# A nanobody against a Microbacterium Mov34/MPN/PAD-1 family protein

The starting design is a nanobody that sits across a helix, a pair of strands and nearby loops of its target, a Mov34/MPN/PAD-1 family protein from Microbacterium.

Target sequence: MSWTVGITQGALTSIRTIIARSDPTLETGGALFGHENALVITSASAPGPNAVHQPGYFLRDLEYTQLAADRAHKVDRSQWIGEWHTHPNGPPEPSPLDLNTYISHLVDLELRFHRFIALIGSPNPRPHLSVWVLAQSPDGIELHRAALALTATDQGSRNQMPPGEATEVQHRS

Starting nanobody: QLQLVESGGGLVQAGGSMRLSCAASRNIATDFMGWHRQAPGKQRELVAIIGPDGTTYADSVKGRFTISRDNTKNTVYLQMNSLKVEDTAVYYCAALSGSSFKRYWGQGTQVTVSS

Backbone model:
Amino acid sequence: MSWTVGITQGALTSIRTIIARSDPTLETGGALFGHENALVITSASAPGPNAVHQPGYFLRDLEYTQLAADRAHKVDRSQWIGEWHTHPNGPPEPSPLDLNTYISHLVDLELRFHRFIALIGSPNPRPHLSVWVLAQSPDGIELHRAALALTATDQGSRNQMPPGEATEVQHRS
Amino acid sequence: QLQLVESGGGLVQAGGSMRLSCAASRNIATDFMGWHRQAPGKQRELVAIIGPDGTTYADSVKGRFTISRDNTKNTVYLQMNSLKVEDTAVYYCAALSGSSFKRYWGQGTQVTVSS
């Protein structure tokens, strides 16, 4: 069956803005946050000031990304569910190095992924975002190309705090 | 196809040590090699994995078990120290191919830890 990954307009805009401001000859990227069971991306991080950018390699700033994860979690309880990066000189699909990294995350017993989302950006002049889902099974790792779809704006489920709880505004996916 | 053959299992007293070996029929340098175990009445669980860039361990074995490999011999090892009765299980070698992403299993070797 075909797979669909949802993305909020805010997350999509954020990723596209970062790509537009980046050196188009170097990889850039960041983390994806959201809800793993629903396969919905609700926010994305920038690469961070100490990220490594090369024509065929990207490594995000881990400290910056951890702070981004903490902020995303406080907003909507989202968790790290994947990563995004660009291939300025390559196809819009995970490289062997990318796949090795994603598999390492899936098998890491401390990270507790059941599925991992990868979003790959193609270079200009027409940016294209492809999205992939890696899932574990008894027979190995399944790699699925998915459709990327805007999540319906859930403004009608405006997050209401119950009486007697904190008054901070929350997001829902 | 990839064939995996485990050896080294047997009976050991609690507190003891044992080393399991898994011989692979081809080069495994780019694969994720691992050990899983299945205790009676339980589901098979991952114990340790060694990939091209590092290792990961189940919490229940951290500090006691060490996975390693010798790529020149196409062999993966599990050094098990400070063994406990609850480590009693059939231990399976597994490979996750770095190119096809298929998982291959050995036939298993019994480890029995007596009190």

Every structure and every effect on binding here is a computational prediction, not a measurement. Numbering runs sequentially along each chain and follows no antibody scheme.

The binder's Phe32 in CDR1 and Ile49 in CDR2 rest on the target helix. Its Thr56 and framework residues Leu46 and Lys62 meet the loop that follows, target Asp108 to Glu110. CDR3 lies along the target's hairpin, Gln136 to Ile141, using binder Leu96, Phe101 and Arg103.

## CDR2, CDR1 and the end of the helix

Binder Thr56 leans on target Asp108 and hydrogen-bonds to the backbone of Leu109. True or false: serine in place of Thr56 costs some binding?

False; predicted binding improves greatly, and this mutant becomes the incumbent, the best design so far and the base for the next mutant. Serine keeps the hydrogen bond but eases off Asp108, while binder Arg103 gains a hydrogen bond to target Gln136. Shedding threonine's methyl group may let the binder settle more comfortably.

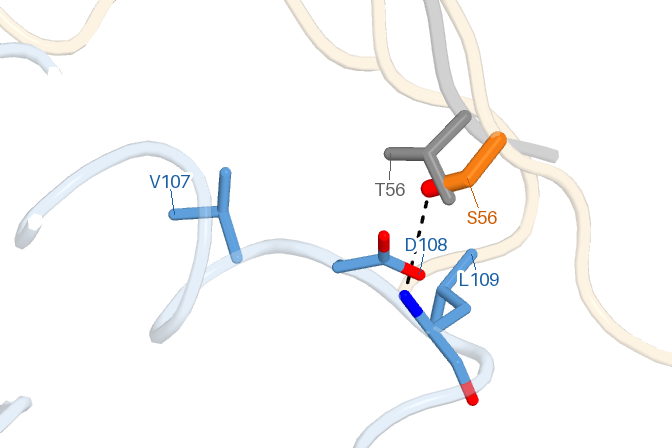
Serine (orange) replaces binder Thr56 (gray) beside target Val107, Asp108 and Leu109 (blue). Only one of the repeated predictions is pictured each time, with dashes for its possible hydrogen bonds; some don't hold up in repeat predictions, and the text doesn't count them.

Next door, binder Tyr57 only grazes target Leu109. Is binding lower or higher with arginine in place of Tyr57?

Lower, by prediction, so the incumbent stays. The arginine does form a salt bridge with target Glu110, but an exposed charge pair may repay little of the cost of fixing a long side chain in position.

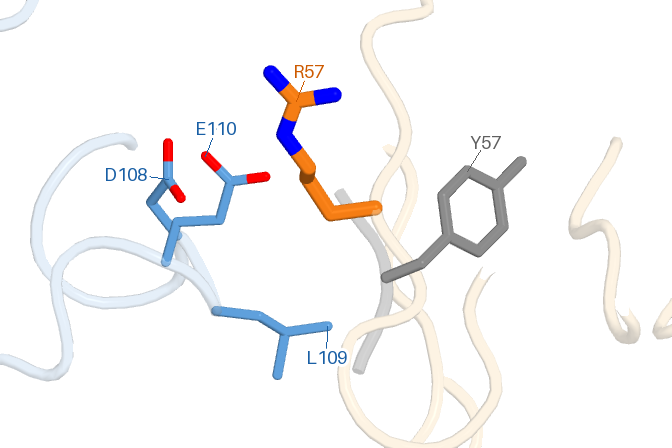
Arginine replaces binder Tyr57 near target Asp108, Leu109 and Glu110.

In the incumbent, Phe32 of CDR1 lies against target Ile103, Ser104 and Val107. Should we expect asparagine in place of Phe32 to leave binding intact, or change it?

Change it, much for the worse in the model, and the replacement is dropped. The mutant cannot be placed reliably on the target. A small polar amide probably cannot cover the helix surface as the ring does.

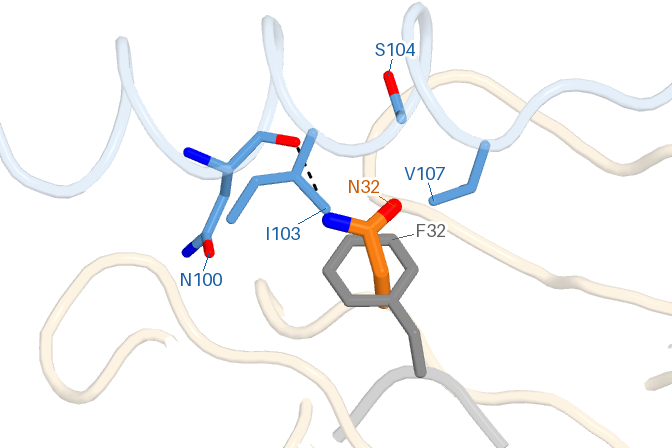
Asparagine replaces binder Phe32 beside target Asn100, Ile103, Ser104 and Val107.

## CDR3 and the hairpin

Binder Phe101 touches target Leu99, Ile103 and Ile141 and pairs with the backbone of Ile141, while Gly54 in CDR2 has no lasting contact. Is it true that leucine in place of Phe101, together with serine in place of Gly54, costs binding?

No; computed binding rises, and both replacements enter the incumbent. Leucine keeps the backbone bond and now packs against target Ile141 and Leu143. Ser54 makes no steady contact, and binder Arg103 slips off target Pro138. A better fit of leucine to the strand is plausible, but neither replacement can be credited alone.

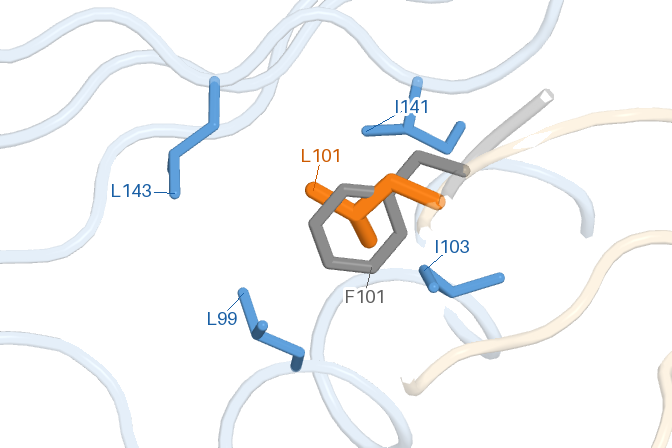
Leucine replaces binder Phe101 among target Leu99, Ile103, Ile141 and Leu143.

Binder Ile49 touches target Val107. Binder Arg103 hydrogen-bonds to target Gln136 and the Ser137 backbone, pairs backbones with Asp139, and rests on Asp139 and Gly140. Does binding fall or rise with lysine in place of both Ile49 and Arg103?

It is predicted to fall sharply, and neither is kept. No dependable complex emerges. Lysine may put a charge against a nonpolar patch at 49, or miss arginine's hydrogen bonds at 103; this mutant cannot separate the two.

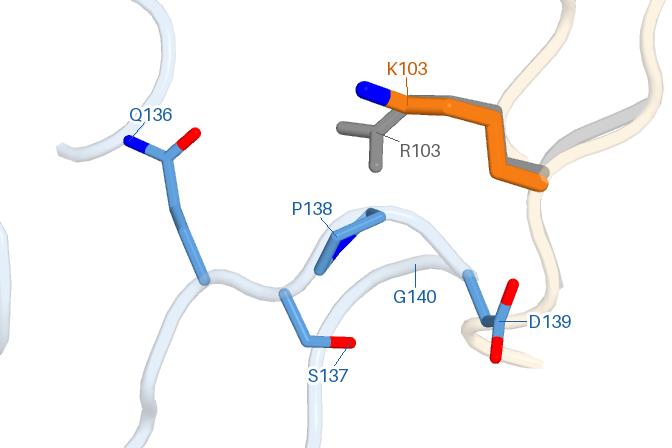
Lysine replaces binder Arg103 beside target Gln136 to Gly140.

Does phenylalanine in place of binder Arg103, with its hydrogen bonds to the hairpin turn, preserve binding or alter it?

It alters it, with a large predicted loss, so arginine stays. The ring lies on target Pro138, Asp139 and Gly140 and the backbone pairing survives, but the bonds to Gln136 and Ser137 vanish. Binder Trp105 also loses its hydrogen bond to the Pro138 backbone, though Leu101 gains contact with target Ile103. Packing apparently cannot make up for the polar network.

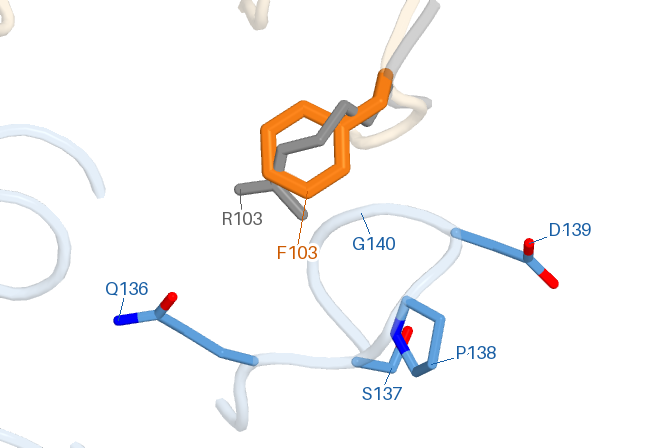
Phenylalanine replaces binder Arg103 beside target Gln136 to Gly140.

Binder Arg103 reaches target Gln136 and Ser137 with a long polar side chain. True or false: the shorter asparagine in its place gives up binding?

True, modelled binding drops, and the incumbent stands. Asparagine keeps the contacts with target Asp139 and Gly140 and bonds to the Pro138 backbone, while binder Trp105 loses its own bond there. It seems too short to reach Gln136 and Ser137.

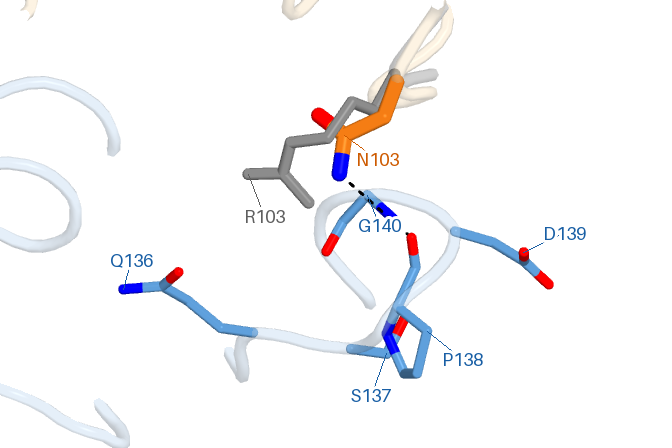
Asparagine replaces binder Arg103 beside target Gln136 to Gly140.

Binder Leu101 sits against target Ile141 and Leu143. Is binding weaker or stronger with valine in place of Leu101?

Far weaker, the prediction says, and leucine remains. The model finds no convincing arrangement. Valine is shorter and branches close to the backbone, so it may fail to reach the surface that leucine or phenylalanine covers.

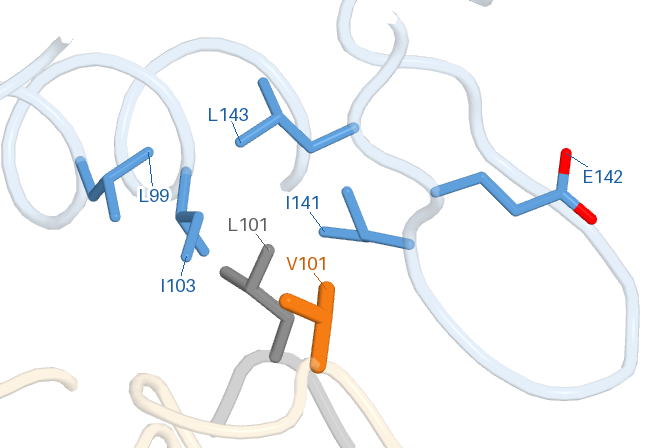
Valine replaces binder Leu101 near target Leu99, Ile103, Ile141 and Leu143.

Would tyrosine in place of binder Arg103, the partner of target Gln136 and Ser137, leave binding as it is or shift it?

Shift it, steeply downward in the computation, and the mutant is set aside. Its position on the target is uncertain, but a hydroxyl on a rigid ring is presumably a poor substitute for arginine's flexible set of hydrogen-bond donors.

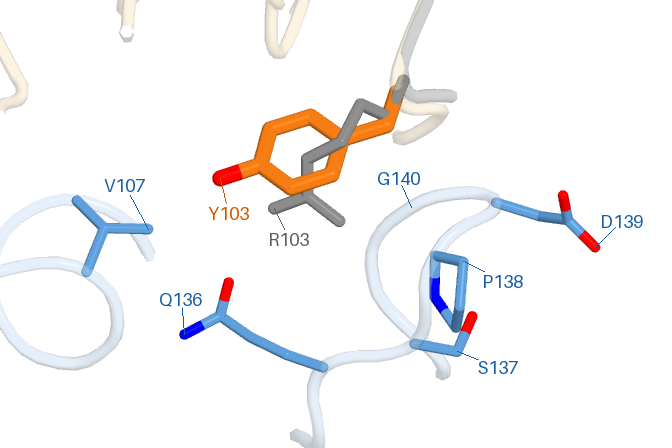
Tyrosine replaces binder Arg103 near target Gln136 to Gly140, with the mutant laid onto the incumbent's pose.

## Around the helix

Back in CDR2, binder Tyr57 brushes target Leu109. Is it true that valine in place of Tyr57 sacrifices binding?

No; predicted binding is about the same, and the incumbent keeps tyrosine. Valine touches Leu109 just as lightly, suggesting that the ring contributes little, although the arginine mutant shows that not every side chain suits this spot.

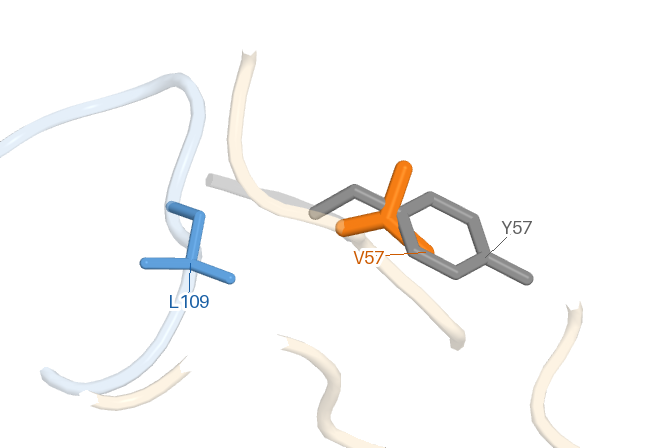
Valine replaces binder Tyr57 beside target Leu109.

Ser97 in CDR3 makes only glancing contact with target Ile103. Is binding lower or higher with glycine in place of Ser97?

Much lower, as modelled, so serine stays. The local contact hardly changes, and binder Leu101 even gains target Ile103. However, binder Ser56 loses its bond to target Leu109, binder Leu96 leaves target Ile141, and binder Asp59 trades a salt bridge with target Arg112 for a place near the like-charged Glu110. Glycine may loosen CDR3 and so unsettle the whole interface.

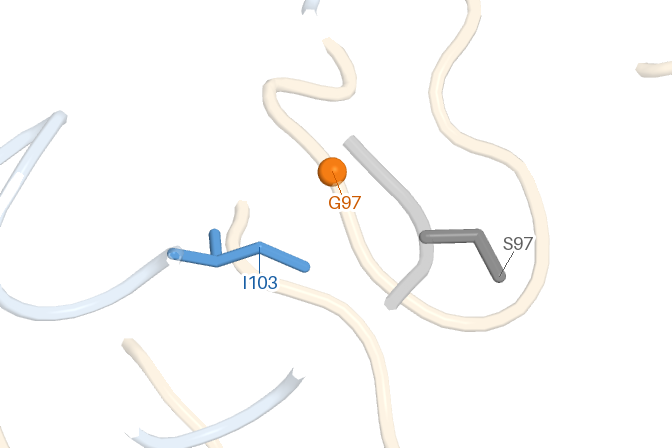
Glycine replaces binder Ser97 beside target Ile103.

Binder Phe32 now covers target Ile103 and Ser104, while Tyr57 skims target Leu109. Should leucine in place of Phe32, with phenylalanine in place of Tyr57, leave binding intact or change it?

Change it; expected binding is far worse, with no trustworthy placement, and both are discarded. Suspicion falls on position 32, since it also fares badly with asparagine and 57 tolerates valine, but neither replacement is tested alone.

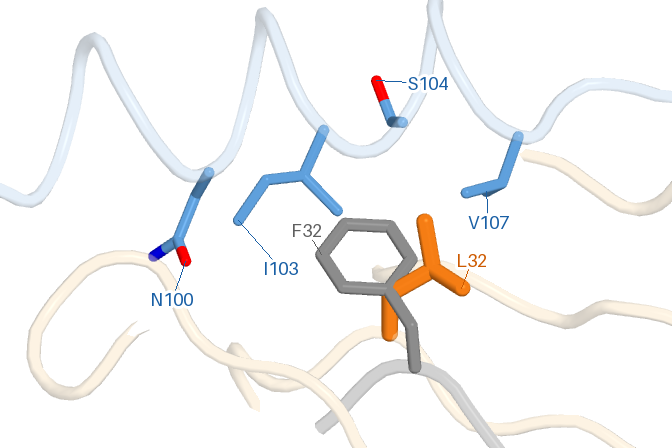
Leucine replaces binder Phe32 beside target Asn100, Ile103, Ser104 and Val107.

Gly98 in CDR3 scarcely reaches target Leu99, Asn100 and Ile103. True or false: valine in place of Gly98 costs binding?

False; the mutant gains predicted binding and becomes the incumbent. Valine nestles against target Leu99 and Ile103, probably burying a nonpolar patch of helix that glycine leaves open.

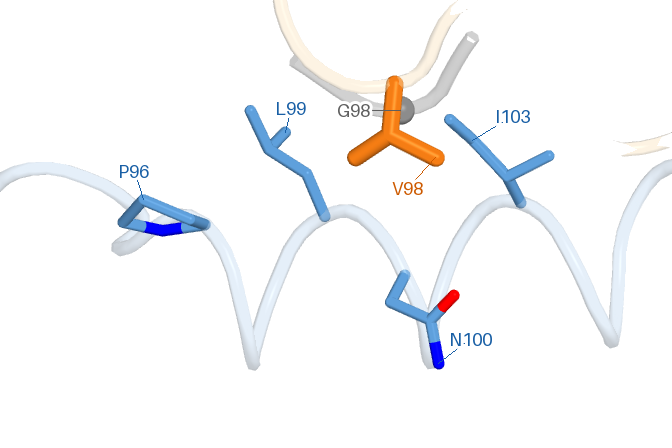
Valine replaces binder Gly98 near target Pro96, Leu99, Asn100 and Ile103.

## Across the hairpin and helix

With Val98 present, binder Arg103 keeps its hydrogen bonds and lies along target Pro138 to Gly140. Does tyrosine in place of Arg103 lower or raise binding in this setting?

It lowers computed binding, and arginine is retained. Tyrosine holds on to target Asp139 and Gly140 but lacks the bonds to Gln136 and Ser137. Binder Leu96 loses target Gly140 and Trp105 loses its Pro138 bond, while binder Pro52 picks up target Asn100. A looser grip on the turn is the likely cause.

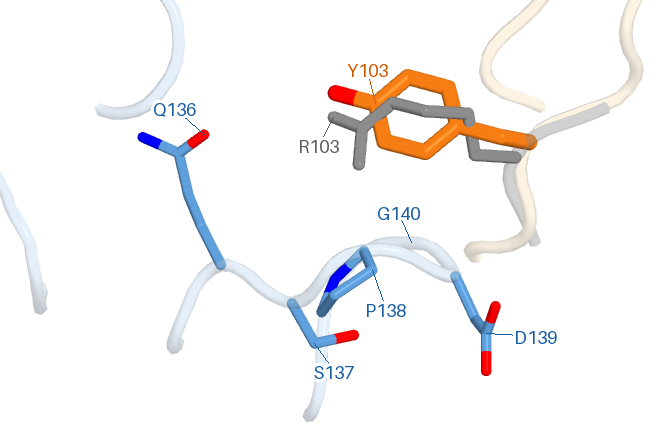
Tyrosine replaces binder Arg103 beside target Gln136 to Gly140.

Binder Leu101 contacts target Ile141 and Leu143, and Arg103 spans the turn. Do methionine in place of Leu101 and glutamine in place of Arg103 preserve binding or change it?

They change it, for a heavy predicted loss, and neither carries forward. Both backbone bonds persist, but methionine exchanges target Leu143 for Leu99 and Ile103, and glutamine touches only Asp139. The thinner contact at the turn echoes other position 103 mutants, though methionine may share the blame.

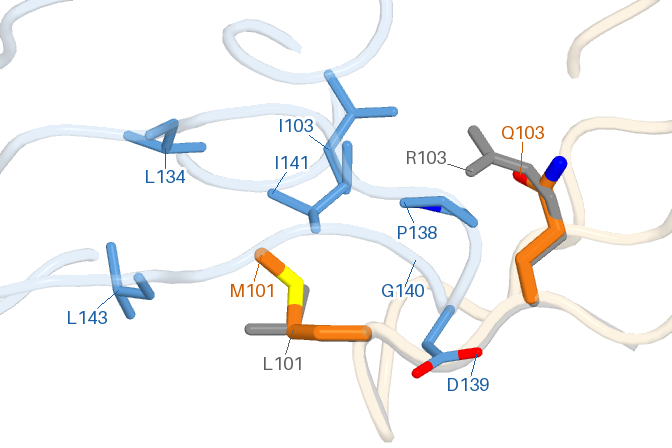
Methionine and glutamine replace binder Leu101 and Arg103 near target Ile103, Asp139, Ile141 and Leu143.

Binder Ser56 touches target Asp108 and bonds to the Leu109 backbone, while Val98 covers target Leu99 and Ile103. Is it true that leucine in place of Ser56, with histidine in place of Val98, costs binding?

Yes, a great deal in the model, and the incumbent holds. Leucine still touches Asp108 but has no hydroxyl for the bond. Histidine bonds to the target's Pro96 backbone and contacts Pro96 and Leu99, leaving Ile103. Binder Pro52 gains target Asn100, but binder Asp59 and Lys62 lose their salt bridges and Arg103 its bond to target Gln136. Either bulkier residue could be nudging the binder out of position.

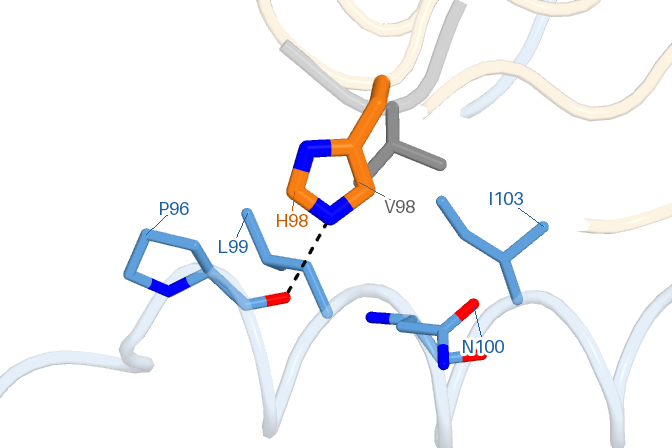
Histidine replaces binder Val98 near target Pro96, Leu99, Asn100 and Ile103.

## The whole interface

The best design overall carries serine in place of both Gly54 and Thr56, valine in place of Gly98 and leucine in place of Phe101. Its predicted binding is far better than the start's, and its interface is modelled with confidence.

Final nanobody: QLQLVESGGGLVQAGGSMRLSCAASRNIATDFMGWHRQAPGKQRELVAIIGPDSTSYADSVKGRFTISRDNTKNTVYLQMNSLKVEDTAVYYCAALSVSSLKRYWGQGTQVTVSS

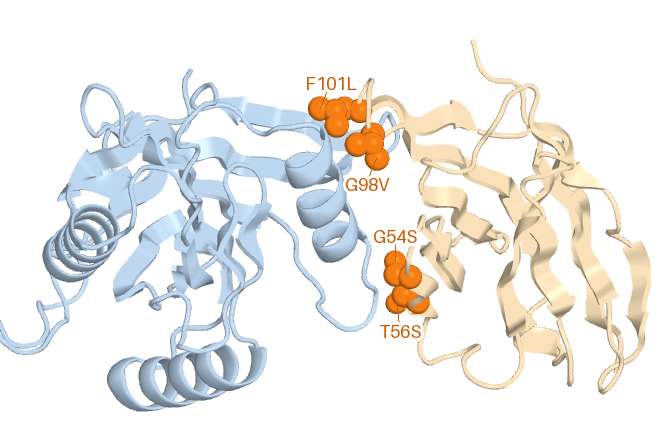
The final complex shows the target in pale blue and the binder in pale orange, with side chains that differ from the start as orange spheres.

Along the target helix, the predictions favor nonpolar cover: phenylalanine at binder position 32 and valine at 98, with Ile49 resting on target Val107. In the following loop they favor a small hydroxyl side chain at 56 to bond with the target's Leu109 backbone, alongside salt bridges from binder Asp59 and Lys62 to target Arg112 and Glu110.

At the hairpin they favor arginine at 103, whose reach and hydrogen bonds no tested alternative matches, and leucine at 101, although its gain comes paired with Ser54. They argue against shrinking binder Phe32 or Leu101, putting arginine at 57, or putting glycine at 97, where a residue that hardly meets the target still appears to hold CDR3 in shape.